# Nanobody substitutions against an Asgard elongation factor 1-beta

The target is elongation factor 1-beta from the Asgard group, possibly a single domain of it: MGDKRLMAIMKVLPEGTEVDLDKLQENIIKSLPDKFEVIKETFKREYVAFGLEALQFRVFCPDYEGITDELEDLLNKIPNVQRSEMLMMSVTKL

The starting nanobody is: QVQLQESGGGLVQAGGSLRLSCAASGSGFSIIAMGWYRQAPGKEREFVAAIRSGGRTNYADSVKGRFTISRDNAKNTVYLQMNSLKPEDTAVYYCAVLDSSSISYLYWGQGTQVTVSS

A model of the two together, with the target as the first chain:
Amino acid sequence: MGDKRLMAIMKVLPEGTEVDLDKLQENIIKSLPDKFEVIKETFKREYVAFGLEALQFRVFCPDYEGITDELEDLLNKIPNVQRSEMLMMSVTKL
Amino acid sequence: QVQLQESGGGLVQAGGSLRLSCAASGSGFSIIAMGWYRQAPGKEREFVAAIRSGGRTNYADSVKGRFTISRDNAKNTVYLQMNSLKPEDTAVYYCAVLDSSSISYLYWGQGTQVTVSS
Repeated sequence: MGDKRLMAIMKVLPEGTEVDLDKLQENIIKSLPDKFEVIKETFKREYVAFGLEALQFRVFCPDYEGITDELEDLLNKIPNVQRSEMLMMSVTKL
Repeated sequence: QVQLQESGGGLVQAGGSLRLSCAASGSGFSIIAMGWYRQAPGKEREFVAAIRSGGRTNYADSVKGRFTISRDNAKNTVYLQMNSLKPEDTAVYYCAVLDSSSISYLYWGQGTQVTVSS
């Protein structure tokens, strides 16, 4: 048995159309604790509504109870984030 | 669940005005943004105007200066004041809501017809 990690797909909605998504992406990478490994090459923009675009990206997470809520709470505290949402989570072998 | 009820559409001559209303109702929701899209026959649905919970607004370039969106937070109702109407504004106008339950999903109204005759 190797170590197991979870891979989450996250969606982050900015507070408004005025938010610089490149800066928000950088802040996400800087703000998450080292136990979360953001896959920088997976960032993409996805139109949501009303001229708003969300950032979508993949991140490796440790596999423990409450990790989903912790990740969402951390993302929601980043400046200019309106709301984050986990789209999917799967188990990944190392 | 969010339910949306539009009203205020109709037939108007070019240069005239209309005011659309959309009331959001239901339980267990908190509105992030409300707004309007429109769809003319044979065209894709396009963004018109939106207002966010903090009061900030944005408009499509084609309606700036002519349309004004506003909101009554106590009634969860959004209004679209449409002035200086043109035949090109003829469309079905749809109310849409982005609520806090999911940022991947819009709630849509049934639509109200606006027809601008020349």

The site on the target combines strand residues (K11 to L13, Y47 to A49, Q82 to E85, L87) with loop residues (E15 to V19, F50, N80). Numbering runs sequentially along each chain, not by an antibody scheme. All structures and binding outcomes here come from computation, not from experiments.

## R52T

In the binder's CDR2, R52 hydrogen-bonds to the backbone of target E15, lies against G16 and forms a salt bridge with E18. What does the shorter, neutral threonine do?

Result: Predicted affinity rises, and R52T is kept. T52 only grazes target E15 and Q82, but binder R56 gains a salt bridge with E15 and binder I32 meets target R83. The smaller residue may let its neighbours settle better.

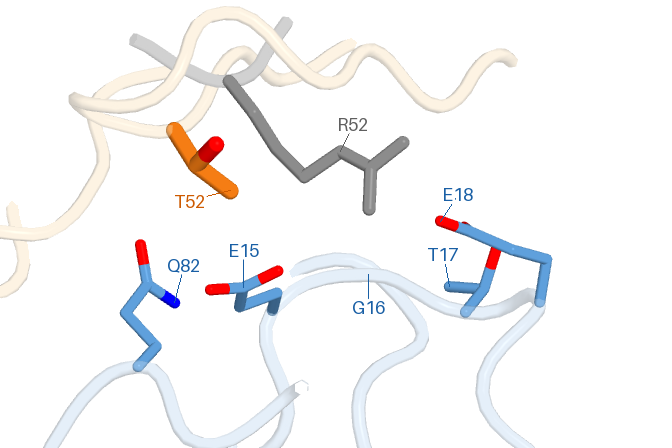
R52T beside target E15, G16, T17, E18 and Q82, with the old side chain gray, the new one orange and target residues blue. Here and below, any dashes link polar atoms that lie close in one sampled model; a bond that most other predictions lack is treated as absent in the text.

## N58Q

Binder N58, in CDR2, touches target T17 and hydrogen-bonds to the backbone of F50. How does a longer amide fare?

Result: The variant ranks worse and is dropped. Q58 touches target T17 and L52 but loses the backbone bond, probably because its amide reaches too far.

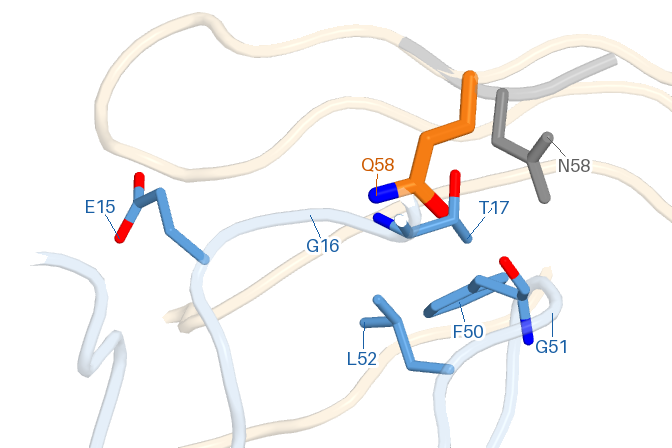
N58Q near target E15 to T17 and F50 to L52.

## I103L

In CDR3, binder I103 rests on target K11, L13, R83 and E85, with a backbone hydrogen bond to E85. What happens with its isomer, leucine?

Result: The ranking hardly moves, so I103 stays. L103 keeps these contacts and adds a backbone bond to target K11. That gain may be offset, as binder L98 leaves target F50 and binder S102 loses its bond to E85.

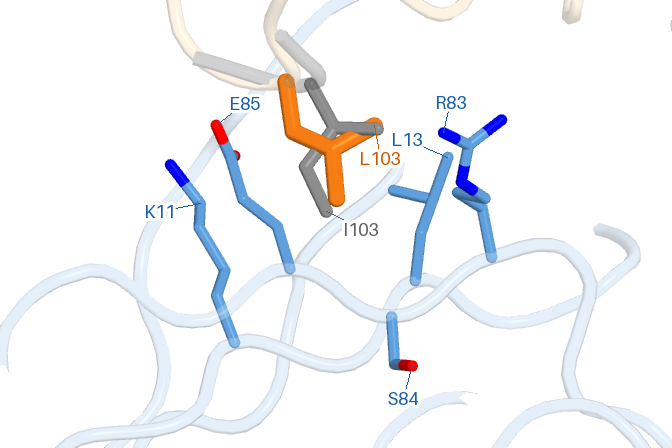
I103L among target K11, L13, R83, S84 and E85.

## L98I

Binder L98, in CDR3, sits against target V48 and F50. What follows from moving its branch closer to the backbone?

Result: L98I is predicted to boost binding and joins R52T in the best design so far. I98 packs against target F50 alone. Binder T52 now hydrogen-bonds to target E15, while binder R56 loses its salt bridge there and I103 leaves target L13. The benefit may come from this wider shift.

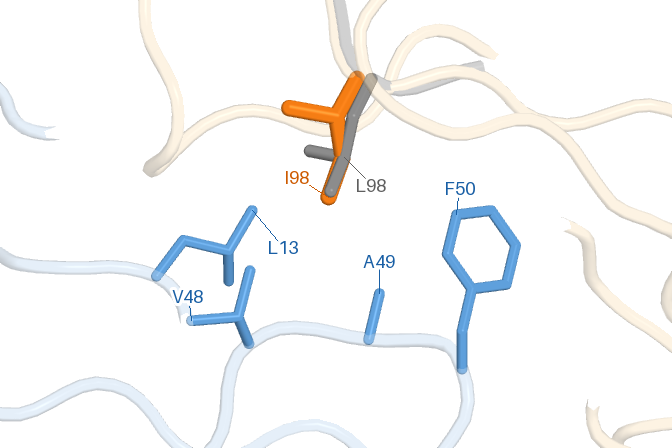
L98I with target L13, V48, A49 and F50.

## S102L

Binder S102, in CDR3, hydrogen-bonds to target E85. What if leucine takes its place?

Result: The predicted effect is negative, and serine stays. L102 scarcely reaches target E85, and binder S53 loses its hold on target Q82. A hydroxyl likely suits the carboxylate better than a hydrocarbon does.

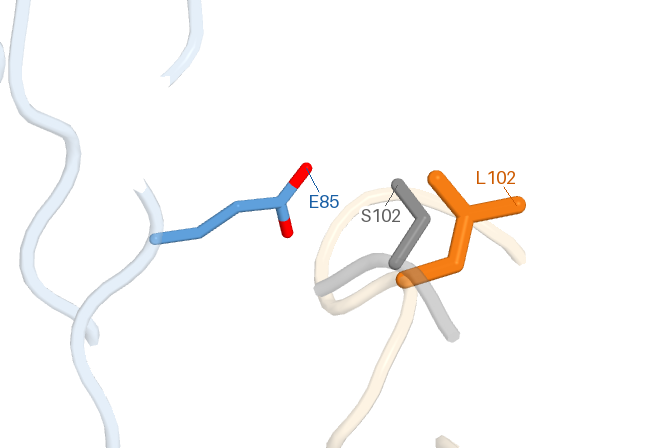
S102L beside target E85.

## I103L in the I98 background

Binder I103 now lies against target K11, R83, S84 and E85, still with its backbone bond to E85. How does leucine compare in this setting?

Result: Predicted binding is again about level, and I103 is retained. L103 preserves these contacts and adds target L13, suggesting that either bulky aliphatic residue fits.

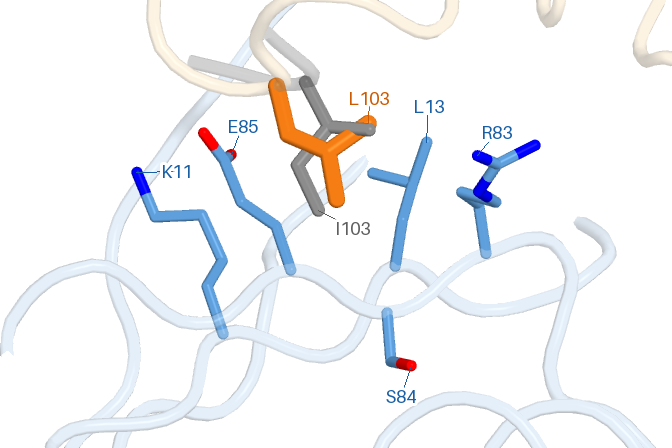
I103L against target K11, L13, R83, S84 and E85.

## I98V

Binder I98 contacts target F50. What does trimming one carbon do?

Result: I98V underperforms in silico and is set aside. V98 only brushes target V48 and F50, so it seems too short to pack against the ring.

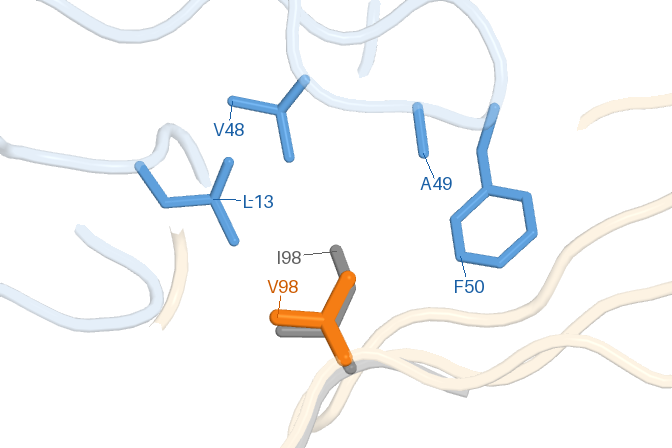
I98V near target L13, V48, A49 and F50.

## N58L

Binder N58 touches target T17 and bonds to the F50 backbone. How does a nonpolar residue of similar size compare?

Result: Predicted affinity falls, so asparagine remains. L58 still meets target T17, but its side chain cannot hydrogen-bond. Glutamine loses the same bond, which points to a need for both polarity and the proper length.

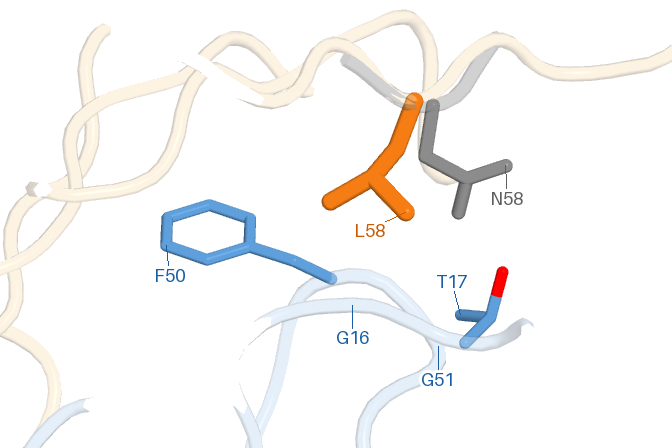
N58L with target G16, T17, F50 and G51.

## I103S

Binder I103 spans target K11 and R83 to E85. What happens with a small, polar serine?

Result: The variant ranks far worse and is discarded. No reliable binding pose emerges. Isoleucine probably covers the hydrocarbon stems of these charged target residues, which serine is too small to do.

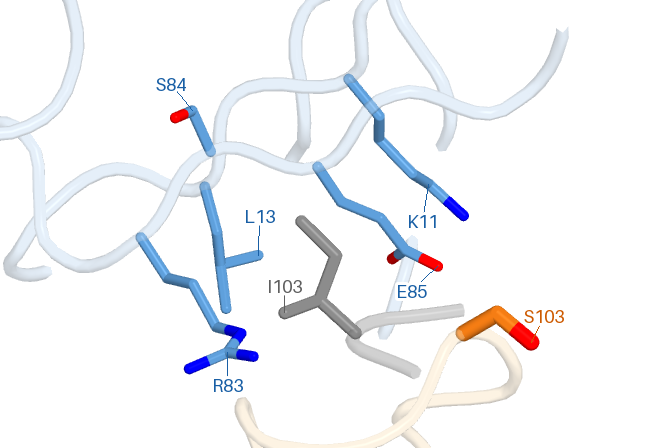
I103S with target K11, L13, R83, S84 and E85.

## I103A

Alanine keeps binder position 103 nonpolar, with less bulk than I103 presents to target K11 and R83 to E85. What is the effect?

Result: Predicted affinity falls sharply, and I103 stays. The complex again cannot be modelled with confidence, suggesting that size matters as well as nonpolar character.

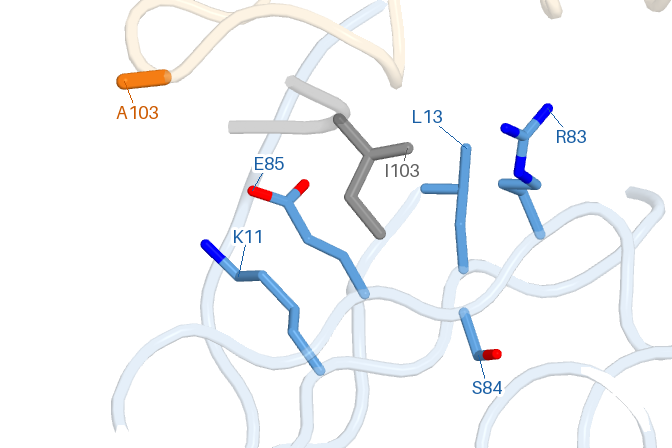
I103A laid onto the earlier design's pose, with target K11, L13 and R83 to E85.

## L106G

Binder L106, in CDR3, leans on target A49 and F50. What does removing its side chain do?

Result: L106G is predicted to diminish binding greatly and is not kept. G106 makes no lasting target contact, although binder I98 picks up target A49. Lost hydrophobic cover and a more flexible loop could both contribute.

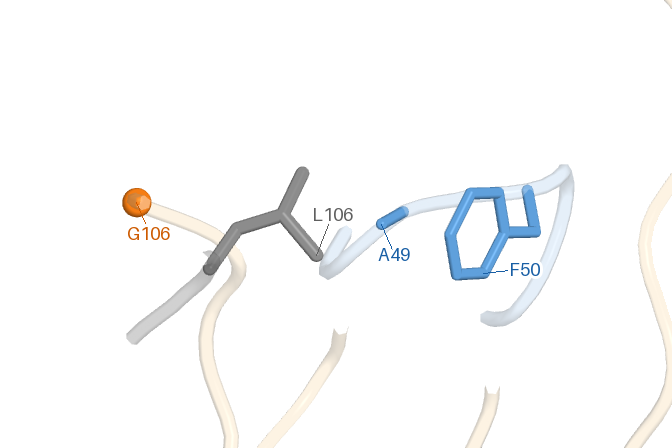
L106G beside target A49 and F50.

## I32Q

In CDR1, binder I32 contacts target Q82 and R83. How does polar glutamine fare?

Result: The predicted effect is neutral, so I32 remains. Q32 meets the same partners, and binder A33 gains a backbone bond to target Q82. This position apparently need not be hydrophobic.

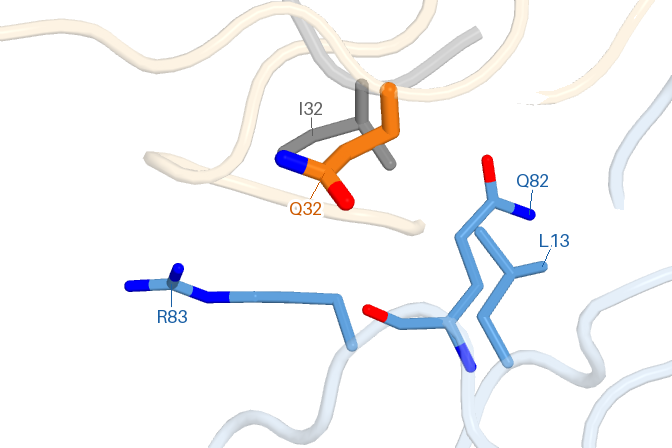
I32Q near target L13, Q82 and R83.

## I32E

What happens when binder I32, against target Q82 and R83, becomes a negatively charged glutamate?

Result: I32E ranks worse and is dropped. E32 touches both residues without forming a salt bridge to R83, and binder S53 loses packing against target Q82. Since glutamine is tolerated, the likely cost is a partly buried, unpaired charge.

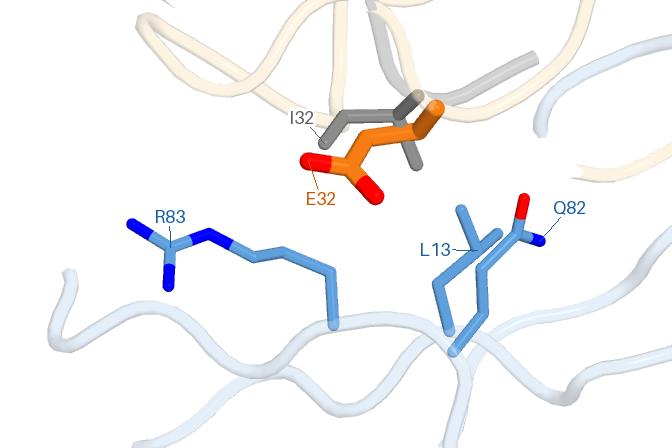
I32E with target L13, Q82 and R83.

## A96W

Binder A96, at the base of CDR3, touches target F50. What does a large aromatic side chain do here?

Result: The predicted effect is strongly negative, and alanine stays. No dependable pose is found. Tryptophan probably fills the space that target F50 needs.

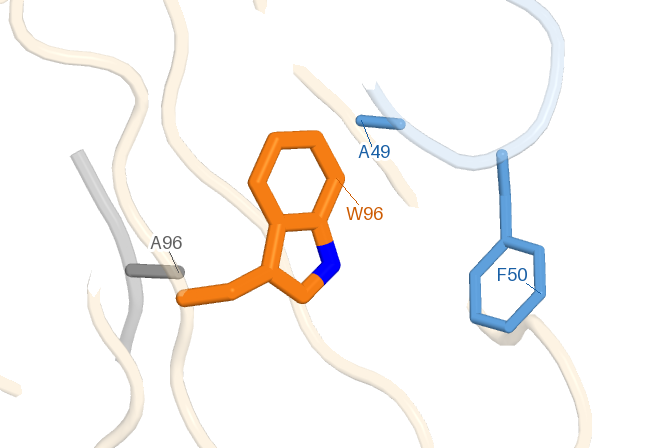
A96W next to target A49 and F50.

## I98R

Binder I98 offers target F50 a nonpolar surface. How does long, positively charged arginine compare?

Result: I98R underperforms by a wide margin in silico and is discarded. R98 still contacts target F50 and hydrogen-bonds to Q82, but binder T52 loses its bonds to target E15 and binder I32 leaves R83. A bulky charge beside this hydrophobic patch may push the interface out of alignment.

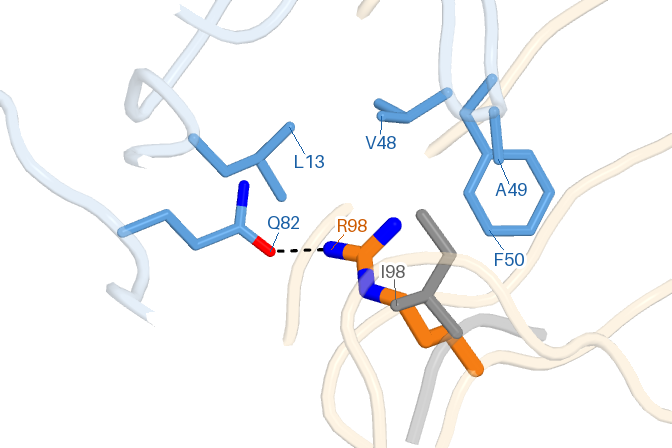
I98R among target L13, V48, A49, F50 and Q82.

## R56P

Binder R56, in CDR2, lies against target E15 and E18, with a salt bridge to E18 and a hydrogen bond to N80. What happens with proline?

Result: Predicted affinity is essentially unchanged, and R56 stays. P56 only skims target E15 and G16, and binder T52 loses some contacts too. The contacts do not explain this tolerance, though exposed salt bridges often contribute little.

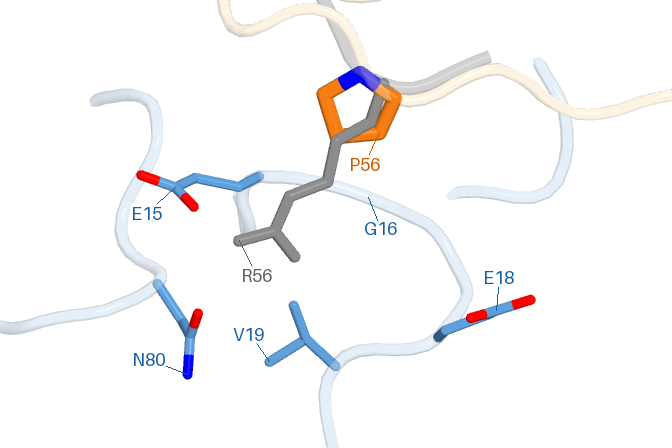
R56P near target E15, G16, E18, V19 and N80.

## I103D

Binder I103 packs against positive target K11 and R83, as well as S84 and negative E85. How does aspartate fare among them?

Result: The variant ranks far worse, leaving I103 in place. Its pose is too uncertain to assign contacts. As with serine and alanine, missing nonpolar bulk is the likely cause, and target E85 may also repel it.

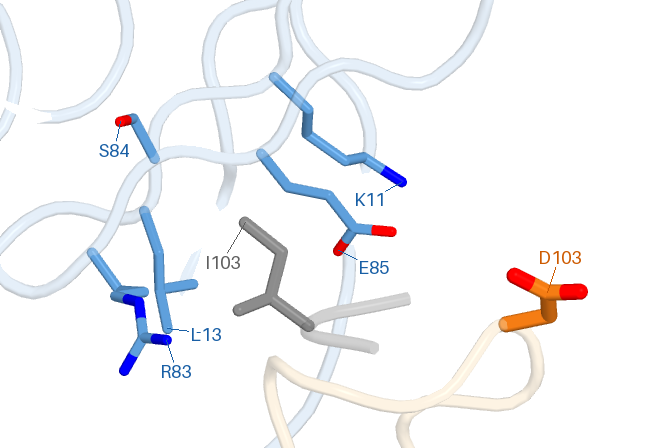
I103D laid onto the earlier design's pose, with target K11, L13 and R83 to E85.

## M34A

Binder M34, in CDR1, has only marginal contact with target F50. What does shrinking it to alanine do?

Result: M34A outperforms the best design so far in silico and is kept. A34 is just as marginal, while binder I103 regains target L13 and binder N58 leaves target T17. These changes offer no clear explanation, and the effect may be indirect.

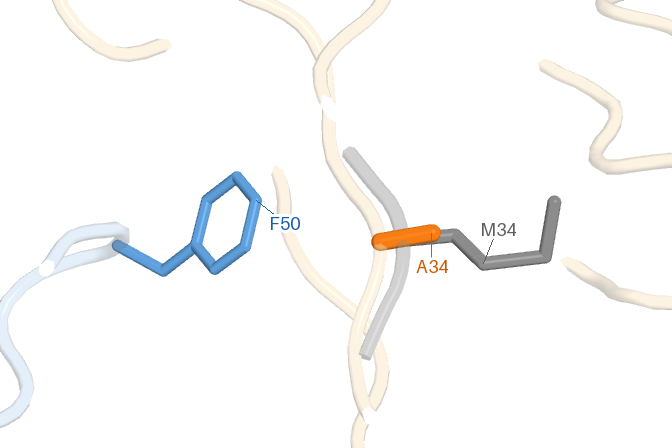
M34A near target F50.

## A96K

Binder A96 presents only a methyl group to target F50. What happens with long, flexible lysine?

Result: Predicted affinity falls, so A96 remains. K96 contacts target A49 and F50, but binder L106 shifts from F50 to target V48. Lysine seems to crowd the pocket, though less severely than rigid tryptophan.

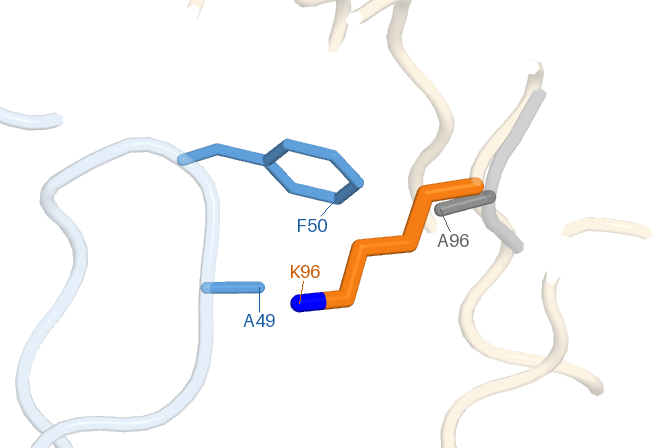
A96K beside target A49 and F50.

## The final design

The best design overall carries M34A + R52T + L98I. It ranks far better than the start, and its interface is predicted with confidence.

Its sequence is: QVQLQESGGGLVQAGGSLRLSCAASGSGFSIIAAGWYRQAPGKEREFVAAITSGGRTNYADSVKGRFTISRDNAKNTVYLQMNSLKPEDTAVYYCAVIDSSSISYLYWGQGTQVTVSS

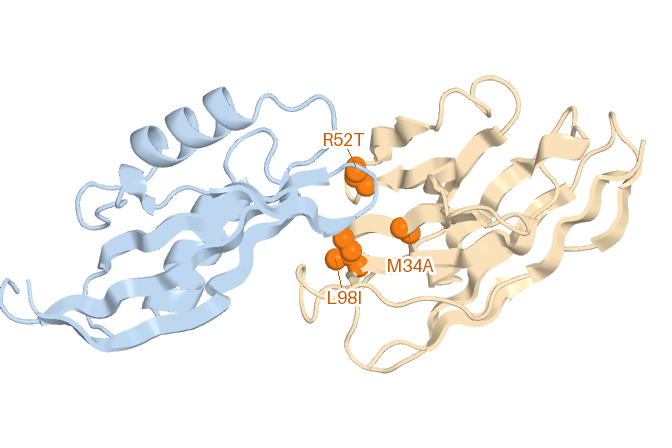
The final complex, with the target pale blue, the binder pale orange and side chains that differ from the start as orange spheres.

## What this target wants

The predictions favor a snug hydrophobic pocket around target F50, lined by binder A33, Y37, F47, A50, A96, I98 and L106. Within it, they prefer small alanine at 96, isoleucine at 98 and a retained leucine at 106. A second anchor, binder position 103, calls for isoleucine or leucine across target K11, L13 and R83 to E85.

Around these anchors, the models favor short polar side chains on the binder: T52 at target E15, N58 at the F50 backbone and S102 at E85. Binder position 32 accepts isoleucine or glutamine, 56 tolerates proline, and 34 does better with alanine than methionine.

The predictions argue against small or acidic residues at binder position 103, glycine at 106, bulk at 96, valine or arginine at 98, glutamate at 32, and giving up the hydrogen bonds at 58 and 102.